# Substitutions in a minibinder against the C-phycocyanin beta subunit

The target is the C-phycocyanin beta subunit from Synechococcus elongatus.

Target sequence: TFDAFTKVVAQADARGEFLSDAQLDALSRLVAEGNKRIDTVNRITGNASSIVANAARALFAEQPSLIAPGGNAYTNRRMAACLRDMEIILRYVTYAVFTGDASILDDRCLNGLRETYLALGVPGASVAEGVRKMKDAAVAIVSDRNGITQGDCSAIISELGSYFDKAAAAVA

Starting binder sequence: MEEVEITLPSGKKLRLRWEELPDEKLYVELSAGDNRRRAIILVDDVEWFIGMLIRYAAYLYLLFFQ

This is the structural model for those sequences.
């Protein structure tokens, strides 16, 4: 948190000057941006089980045929596979947030996933809806102002949402 | 606790520390000088994940310490 701060302070000290309003503002943004990203990652990790479980419960309430005989989540094995897939997607969304780079999510998680689901008889549109429910839950958790770094978090929240949207689109 | 230090093309140094925790959680610490960022991340393939962070070192430095 101090490297960028230290550089700006050192520049002002070298010139014998107080930090300008613009320099103070820039330092505040740098500190806040790194903290917001870390906070987002930690909040998702700390709530991952509930994000997945609540999204799955909501999906099955809306699409009960998934957990009825003949449904893709009917049986303990199929239910576990559904939850595992949702968790894997959530993990790769988290990696994308941590690195700021969607290509990890694309290349290692989403590439070929729609085709795999078609081959296995997994309903991609239902998976996409589960992903959207995870998005809603994760955004709500990160948007909760209790314990979150003060300031405008709209950029990191939008970024997070975009990774979920990418995943939903890839499997729909 | 494991650790590696990466010297970037710029000459800047990024220190990466990590420790596996129960339930597939990974403690990860990124450091540049006295500046630190600490995260817990769900990871089942730690070797791959750490390898990925090392490949991203210059970008992670900019993202968290610039």
């Amino acid at each position: 948190t101090f490297d960028a701060f230290t550089k700006v302070v050192a520049q002002a000290d070298a010139r014998g000057e107080f930090l300008s309003d613009a320099q103070l503002d820039a330092l505040s943004r740098l500190v806040a941006e790194g903290n917001k990203r870390i906070d987002t990652v930690n909040r998702i990790t700390g709530n991952a089980s509930s994000i997945v479980a609540n999204a799955a419960r909501a999906l099955f309430a809306e699409q009960p045929s998934l957990i009825a005989p003949g449904g893709n989540a009917y049986t303990n094995r199929r239910m576990a596979a559904c939850l595992r897939d949702m968790e894997i997607i959530l993990r790769y969304v988290t990696y994308a947030v941590f690195t700021g780079d969607a290509s990890i999510l694309d290349d290692r998680c989403l590439n070929g996933l729609r085709e795999t689901y078609l081959a296995l008889g997994v309903p991609g549109a239902s998976v996409a809806e589960g992903v959207r429910k995870m998005k809603d839950a994760a955004v709500a958790i990160v948007s909760d102002r209790n314990g979150i770094t003060q300031g405008d978090c709209s950029a990191i929240i939008s970024e997070l949402g975009s990774y979920f949207d990418k995943a939903a689109a890839a499997v729909a | 606790m494991e650790e590696v230090e990466i010297t970037l093309p710029s000459g800047k140094k990024l220190r990466l520390r990590w420790e596996e925790l129960p339930d597939e959680k990974l403690y990860v610490e990124l450091s540049a000088g006295d500046n630190r960022r600490r995260a817990i991340i769900l990871v089942d393939d730690v070797e791959w994940f750490i390898g990925m962070l090392i490949r991203y070192a210059a970008y992670l430095y900019l993202l968290f310490f610039q």

Every structure and binding outcome described here is a computational prediction rather than a measurement.

## 1. Position 48

Substituting W to D at position 48, in the binder's helix, is predicted to be highly damaging. In the starting design, W48 lies against target Y92, Y95, I104 and R108. With aspartate, the binder cannot be placed reliably on the target. A short, charged side chain probably cannot replace the broad indole surface, even with a target arginine nearby. The starting design remains the current lead.

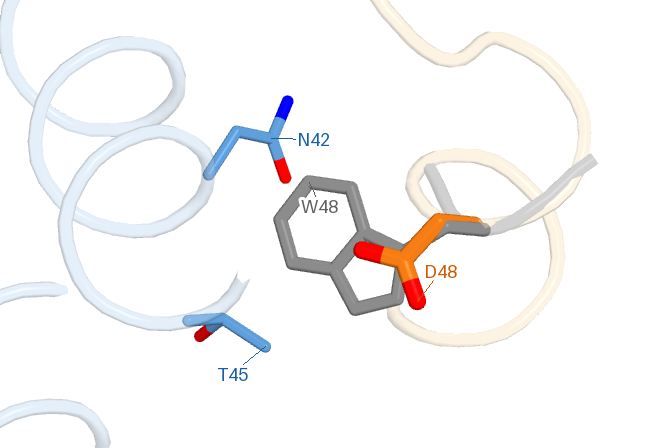
W to D at position 48, with the old binder overlaid on the new pose, the old side chain gray, the new one orange, and target N42 and T45 blue. These views use one predicted model apiece and draw its polar contacts as dashes; the discussion ignores those that don't recur across predictions.

## 2. Positions 36, 37 and 61

This trial combines R to H at position 36, R to Q at position 37 and Y to W at position 61, and ranks far lower than the current lead. On the binder's fourth strand, R36 has no consistent partner, while R37 rests against target G34 and I38. In the helix, Y61 hydrogen-bonds to target D3. The variant yields no dependable pose and is dropped, and the loss cannot be assigned to any one substitution.

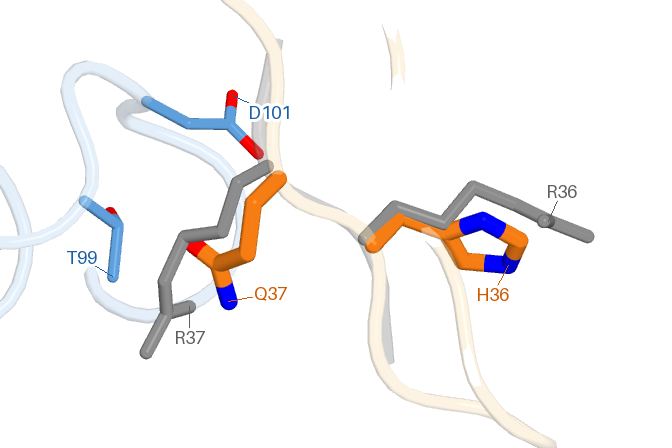
R to Q at position 37 and R to H at position 36, with target T99 and D101 and the old binder overlaid on the new pose.

## 3. Positions 40, 56 and 62

Together, I to T at position 40, Y to N at position 56 and L to V at position 62 come out slightly ahead in the prediction. Binder T40, on the fourth strand, preserves the backbone hydrogen bonds to target N42 and T45 and the packing against T45. In the helix, N56 gives up the tyrosine's packing against target T99, D101 and I104 and its hydrogen bonds to D101 and S103. Binder V62 grazes target T1, where leucine had no regular contact. These contacts do not explain the gain, but they suggest that Y56 is dispensable. All three substitutions pass into the current lead.

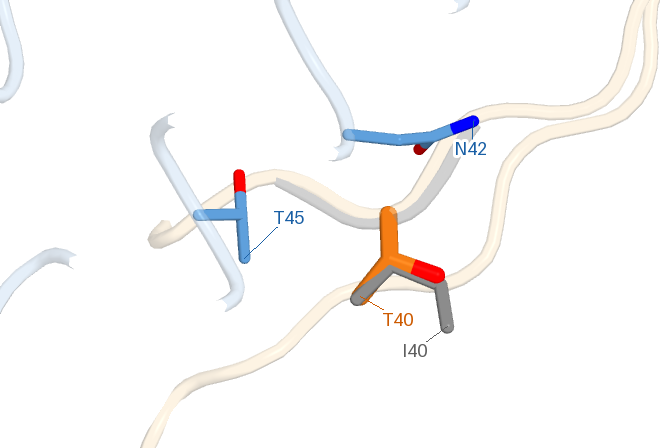
I to T at position 40, with target N42 and T45.

## 4. Position 24

Changing E to D at position 24 leaves the ranking essentially unchanged. In this binder loop, either acid lies against target R91 and forms a salt bridge with it, so the shorter side chain appears to reach far enough. New contacts elsewhere, including binder L42 with target T45, bring no clear benefit. The current lead keeps E24.

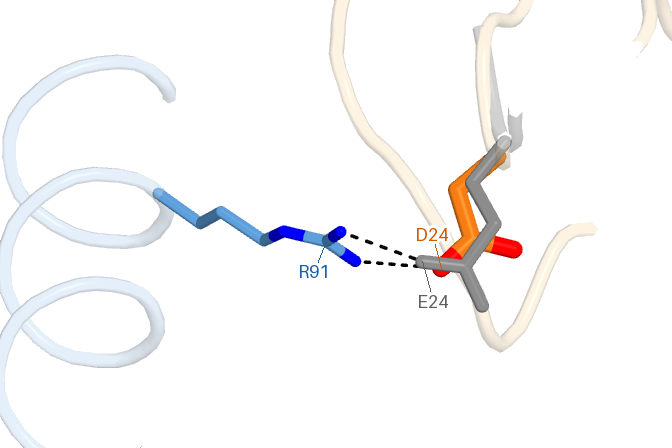
E to D at position 24, with target R91.

## 5. Position 64

With F to E at position 64, the design is expected to be a much weaker binder. F64, late in the binder's helix, fits against target R37, I38 and F98. Glutamate could in principle pair with that arginine, yet no credible complex emerges. The likely cause is the loss of an aromatic ring and the arrival of a charge beside nonpolar side chains. F64 is retained.

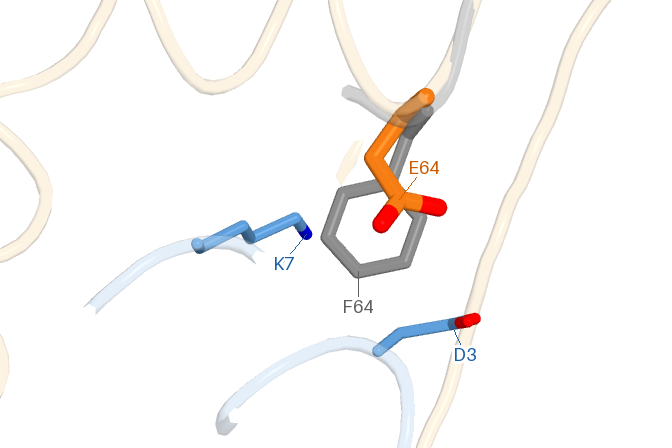
F to E at position 64, with target D3 and K7 and the old binder superimposed on the new pose.

## 6. Position 41

The variant with I to L at position 41 is predicted to bind better. Both residues sit on the fourth strand and contact target V41, Y95 and F98, so a change of partners does not explain the improvement. Leucine has the same size as isoleucine but branches farther from the backbone, which may fit this hydrophobic patch more comfortably. The variant becomes the current lead.

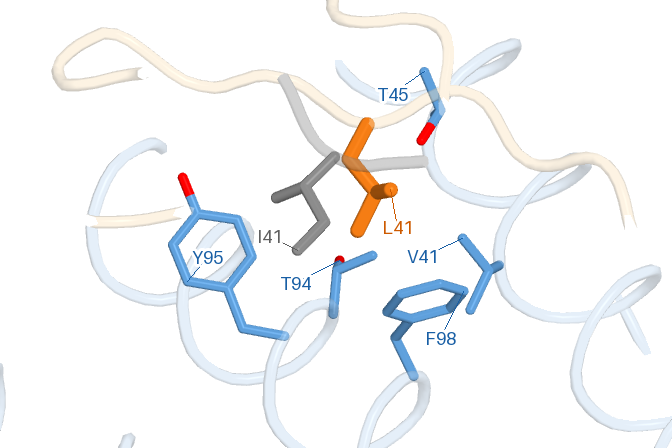
I to L at position 41, with target V41, T45, T94, Y95 and F98.

## 7. Position 39

Substituting A to L at position 39 is predicted to be tolerated, without advantage. On the fourth strand, alanine touches only target F98, whereas leucine also reaches I38 and V41. Meanwhile, binder W48 loses contact with target Y92 and Y95, and binder M52 with target T99. The added packing may therefore be offset along the helix. A39 stays.

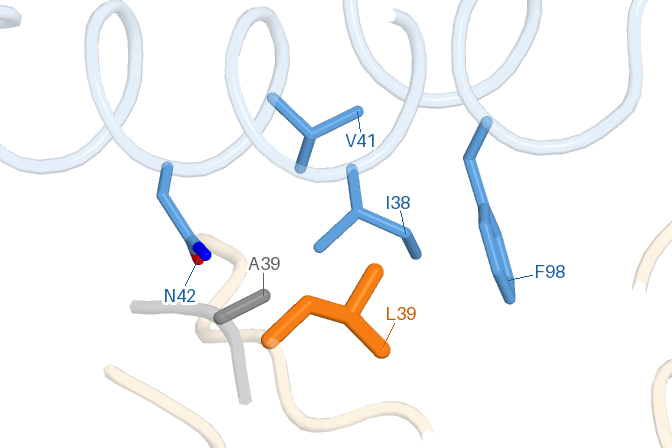
A to L at position 39, with target I38, V41, N42 and F98.

## 8. Positions 39, 59 and 63

The combination of A to F at position 39, Y to K at position 59 and L to I at position 63 ranks about level with the current lead. Like leucine, binder F39 adds target I38 and V41 to the contact with F98. In the helix, Y59 has no persistent partner in the current lead, while K59 meets target T99 and forms a salt bridge with D101. Binder I63 keeps leucine's contact with target T99 but loses target R37. These changes may cancel or may each matter little, and none is carried forward.

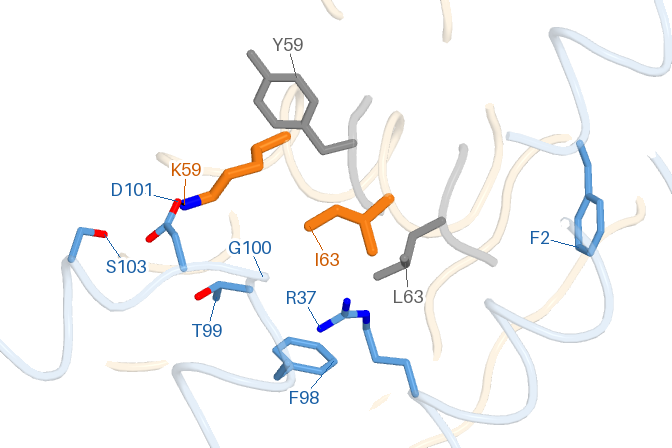
L to I at position 63 and Y to K at position 59, with target residues including R37, T99 and D101.

## 9. Position 44

A design with D to E at position 44 is predicted to bind about as well as the current lead. This binder loop residue forms a salt bridge with target R84 at either length. As at position 24, the exact reach of the acid seems unimportant, perhaps because arginine is long and flexible. D44 is kept.

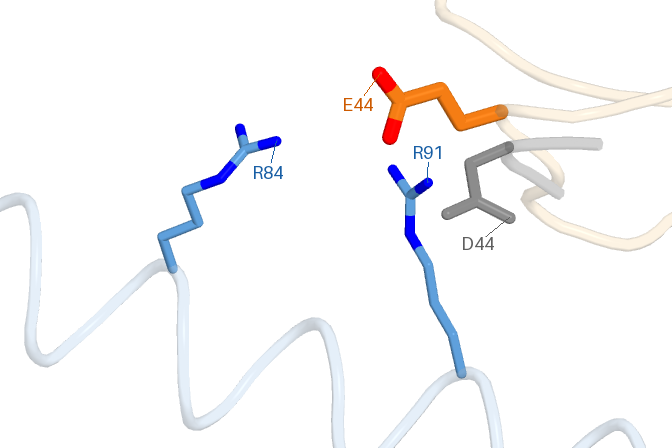
D to E at position 44, with target R84 and R91.

## 10. Position 30

Changing L to I at position 30 makes no appreciable difference to the prediction. Leucine, on the binder's third strand, only brushes target F98, and isoleucine has no stable contact. So marginal an interaction probably contributes little, and the current lead is unchanged.

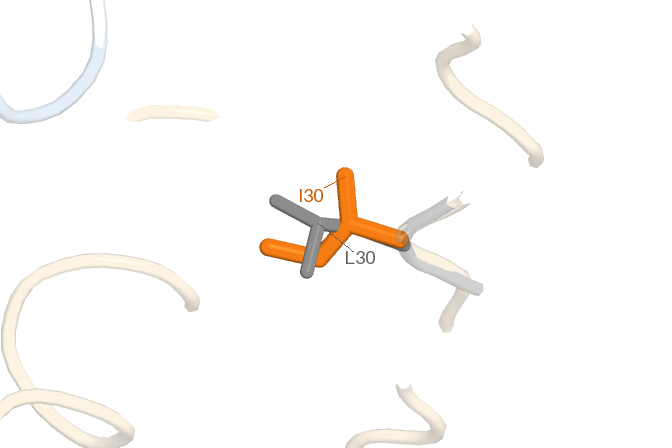
L to I at position 30, with the old binder overlaid on the new pose and no target residue near enough to draw.

## 11. Position 59

Substituting Y to I at position 59 ranks slightly higher. The tyrosine in the binder's helix makes no lasting contact, and isoleucine only skims target T99. A compact nonpolar residue may sit more easily at the edge of the interface, although such a light contact is a weak explanation. I59 joins the current lead.

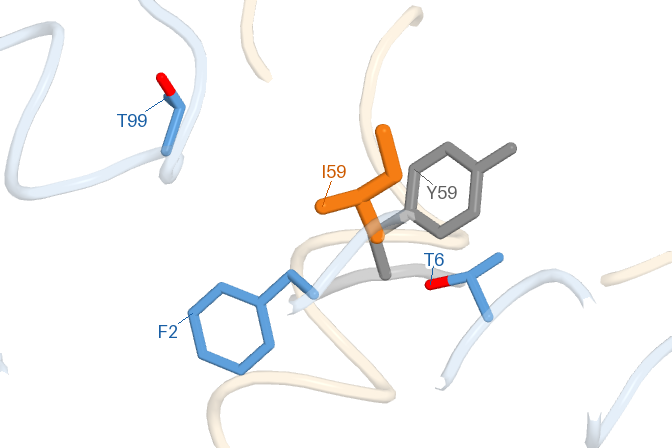
Y to I at position 59, with target F2, T6 and T99.

## 12. Positions 38, 48 and 63

This trial joins R to L at position 38, W to Q at position 48 and L to K at position 63, and comes out far behind in the prediction. In the current lead, the backbone of binder R38 hydrogen-bonds to target N42, binder W48 covers the patch around target Y95, and binder L63 lies against target R37 and T99. The variant has no reliable placement and is set aside. Loss of the tryptophan is a plausible cause given trial 1, but lysine near target R37 could add repulsion, and the substitutions are not tested separately.

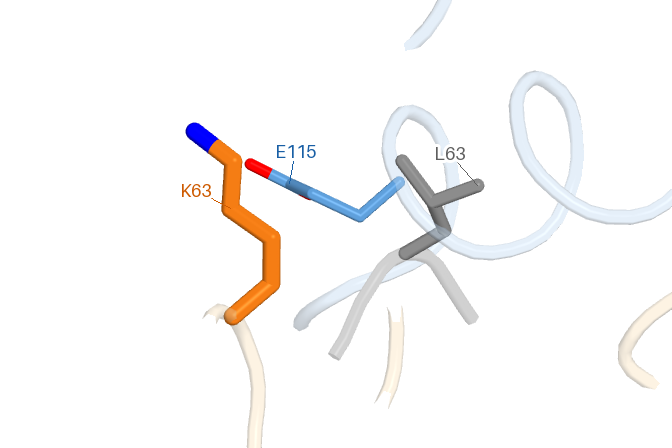
L to K at position 63, with target E115 and the old binder superimposed on the new pose.

## 13. Position 40

The substitution T to N at position 40 is predicted to be neutral. Asparagine loses threonine's packing against target T45 but maintains the backbone hydrogen bonds to N42 and T45. Those bonds persist with isoleucine, threonine and asparagine, which suggests that this strand position works mainly through its backbone. The current lead retains T40.

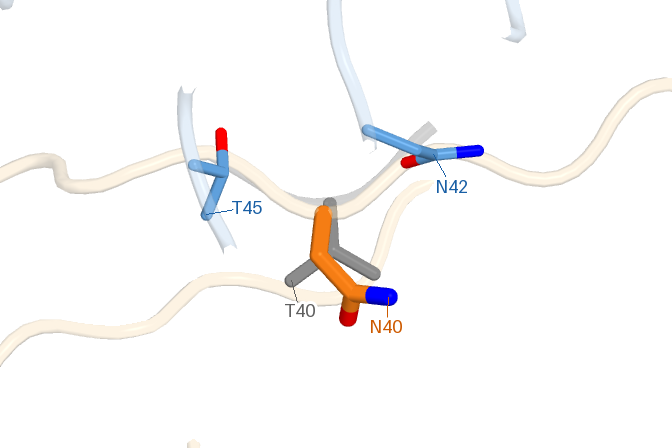
T to N at position 40, with target N42 and T45.

## 14. Position 53

With L to M at position 53, the design comes out roughly even with the current lead. Either side chain reaches target F98 from the binder's helix. Elsewhere, binder D34 gains a salt bridge with target K7, while binder V28 and A39 lose target F98 and binder W48 loses target Y92. Methionine appears to be an adequate hydrophobic replacement, but it is not adopted.

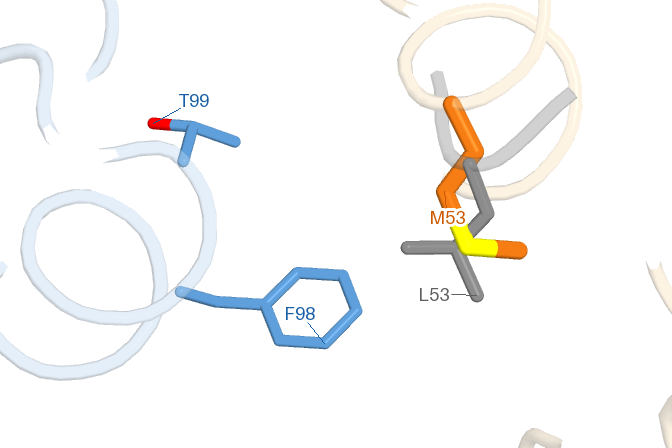
L to M at position 53, with target F98 and T99.

## 15. Positions 40, 41 and 52

A variant carrying T to N at position 40, L to T at position 41 and M to E at position 52 is predicted to bind far worse. In the current lead, binder L41 contacts target V41, Y95 and F98, and binder M52, in the helix, contacts target T99 and I104. No trustworthy pose is found after the change. Because N40 alone is tolerated, the polar residues at 41 and 52 are the likelier cause, separately or together. The variant is discarded.

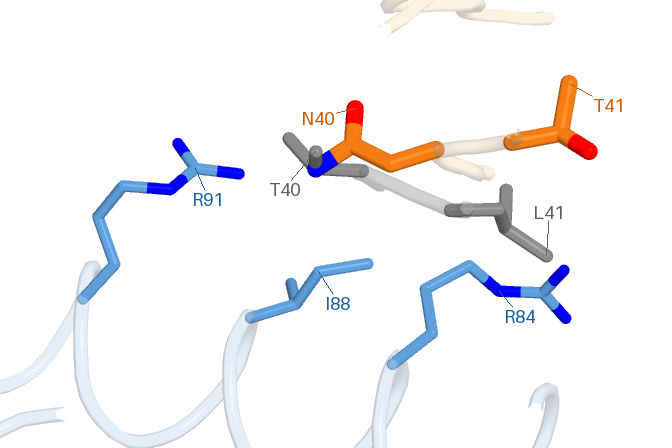
T to N at position 40 and L to T at position 41, with target R84, I88 and R91 and the old binder overlaid on the new pose.

## 16. Position 42

Changing L to Y at position 42 ranks about the same as the current lead. On the fourth strand, tyrosine preserves the packing against target R91 and the backbone hydrogen bond to Y95, and also reaches T45 and A48. Binder V28 loses its contact with target F98. As at position 39, a larger side chain covers more surface without a predicted gain, so L42 stays.

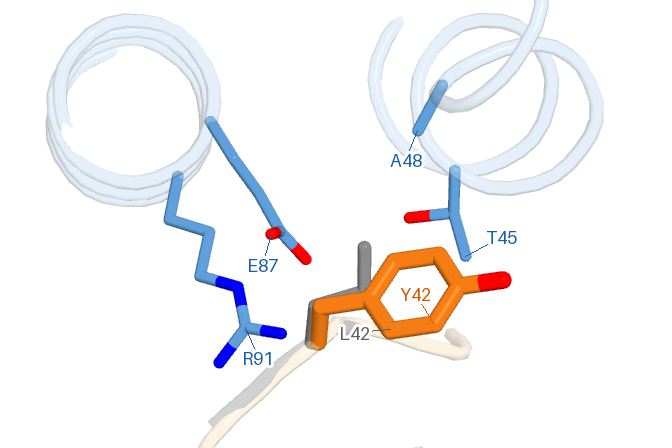
L to Y at position 42, with target T45, A48, E87 and R91.

## The best design and what the predictions favor

The best design comes from trial 11. It carries I to T at position 40, I to L at position 41, Y to N at position 56, Y to I at position 59 and L to V at position 62. It ranks far higher than the start, and its interface is predicted with confidence.

Final binder sequence: MEEVEITLPSGKKLRLRWEELPDEKLYVELSAGDNRRRATLLVDDVEWFIGMLIRNAAILYVLFFQ

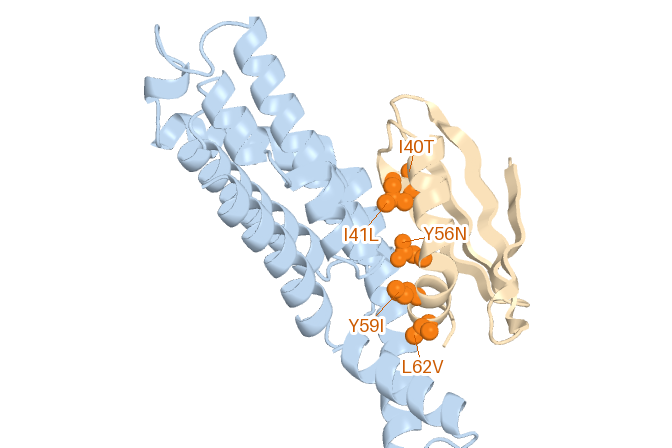
The final complex, with the target pale blue, the binder pale orange and the side chains that differ from the start as orange spheres.

The predictions favor a binder that covers the largely nonpolar surface around target I38, V41, Y95, F98, T99 and I104. Large aromatic residues at binder positions 48 and 64 appear to anchor it, supported by hydrophobic M52, L53 and L63. Leucine is preferred to isoleucine at position 41, and isoleucine is slightly preferred to tyrosine at the peripheral position 59.

Around this core, the favored design uses backbone hydrogen bonds from binder positions 38, 40 and 42 to target N42, T45 and Y95, with some freedom of side chain at 40 and 42. Acidic loop residues at binder positions 24, 44 and 45 pair with target R84, R91 and R108, and either acid serves at 24 and 44.

Extra bulk at position 39 or 42 adds contacts without predicted benefit. Above all, the predictions argue against replacing the aromatic residues at 48 and 64 with acids and, on the less direct evidence of combined substitutions, against polar or charged residues across the hydrophobic positions 41, 52 and 63.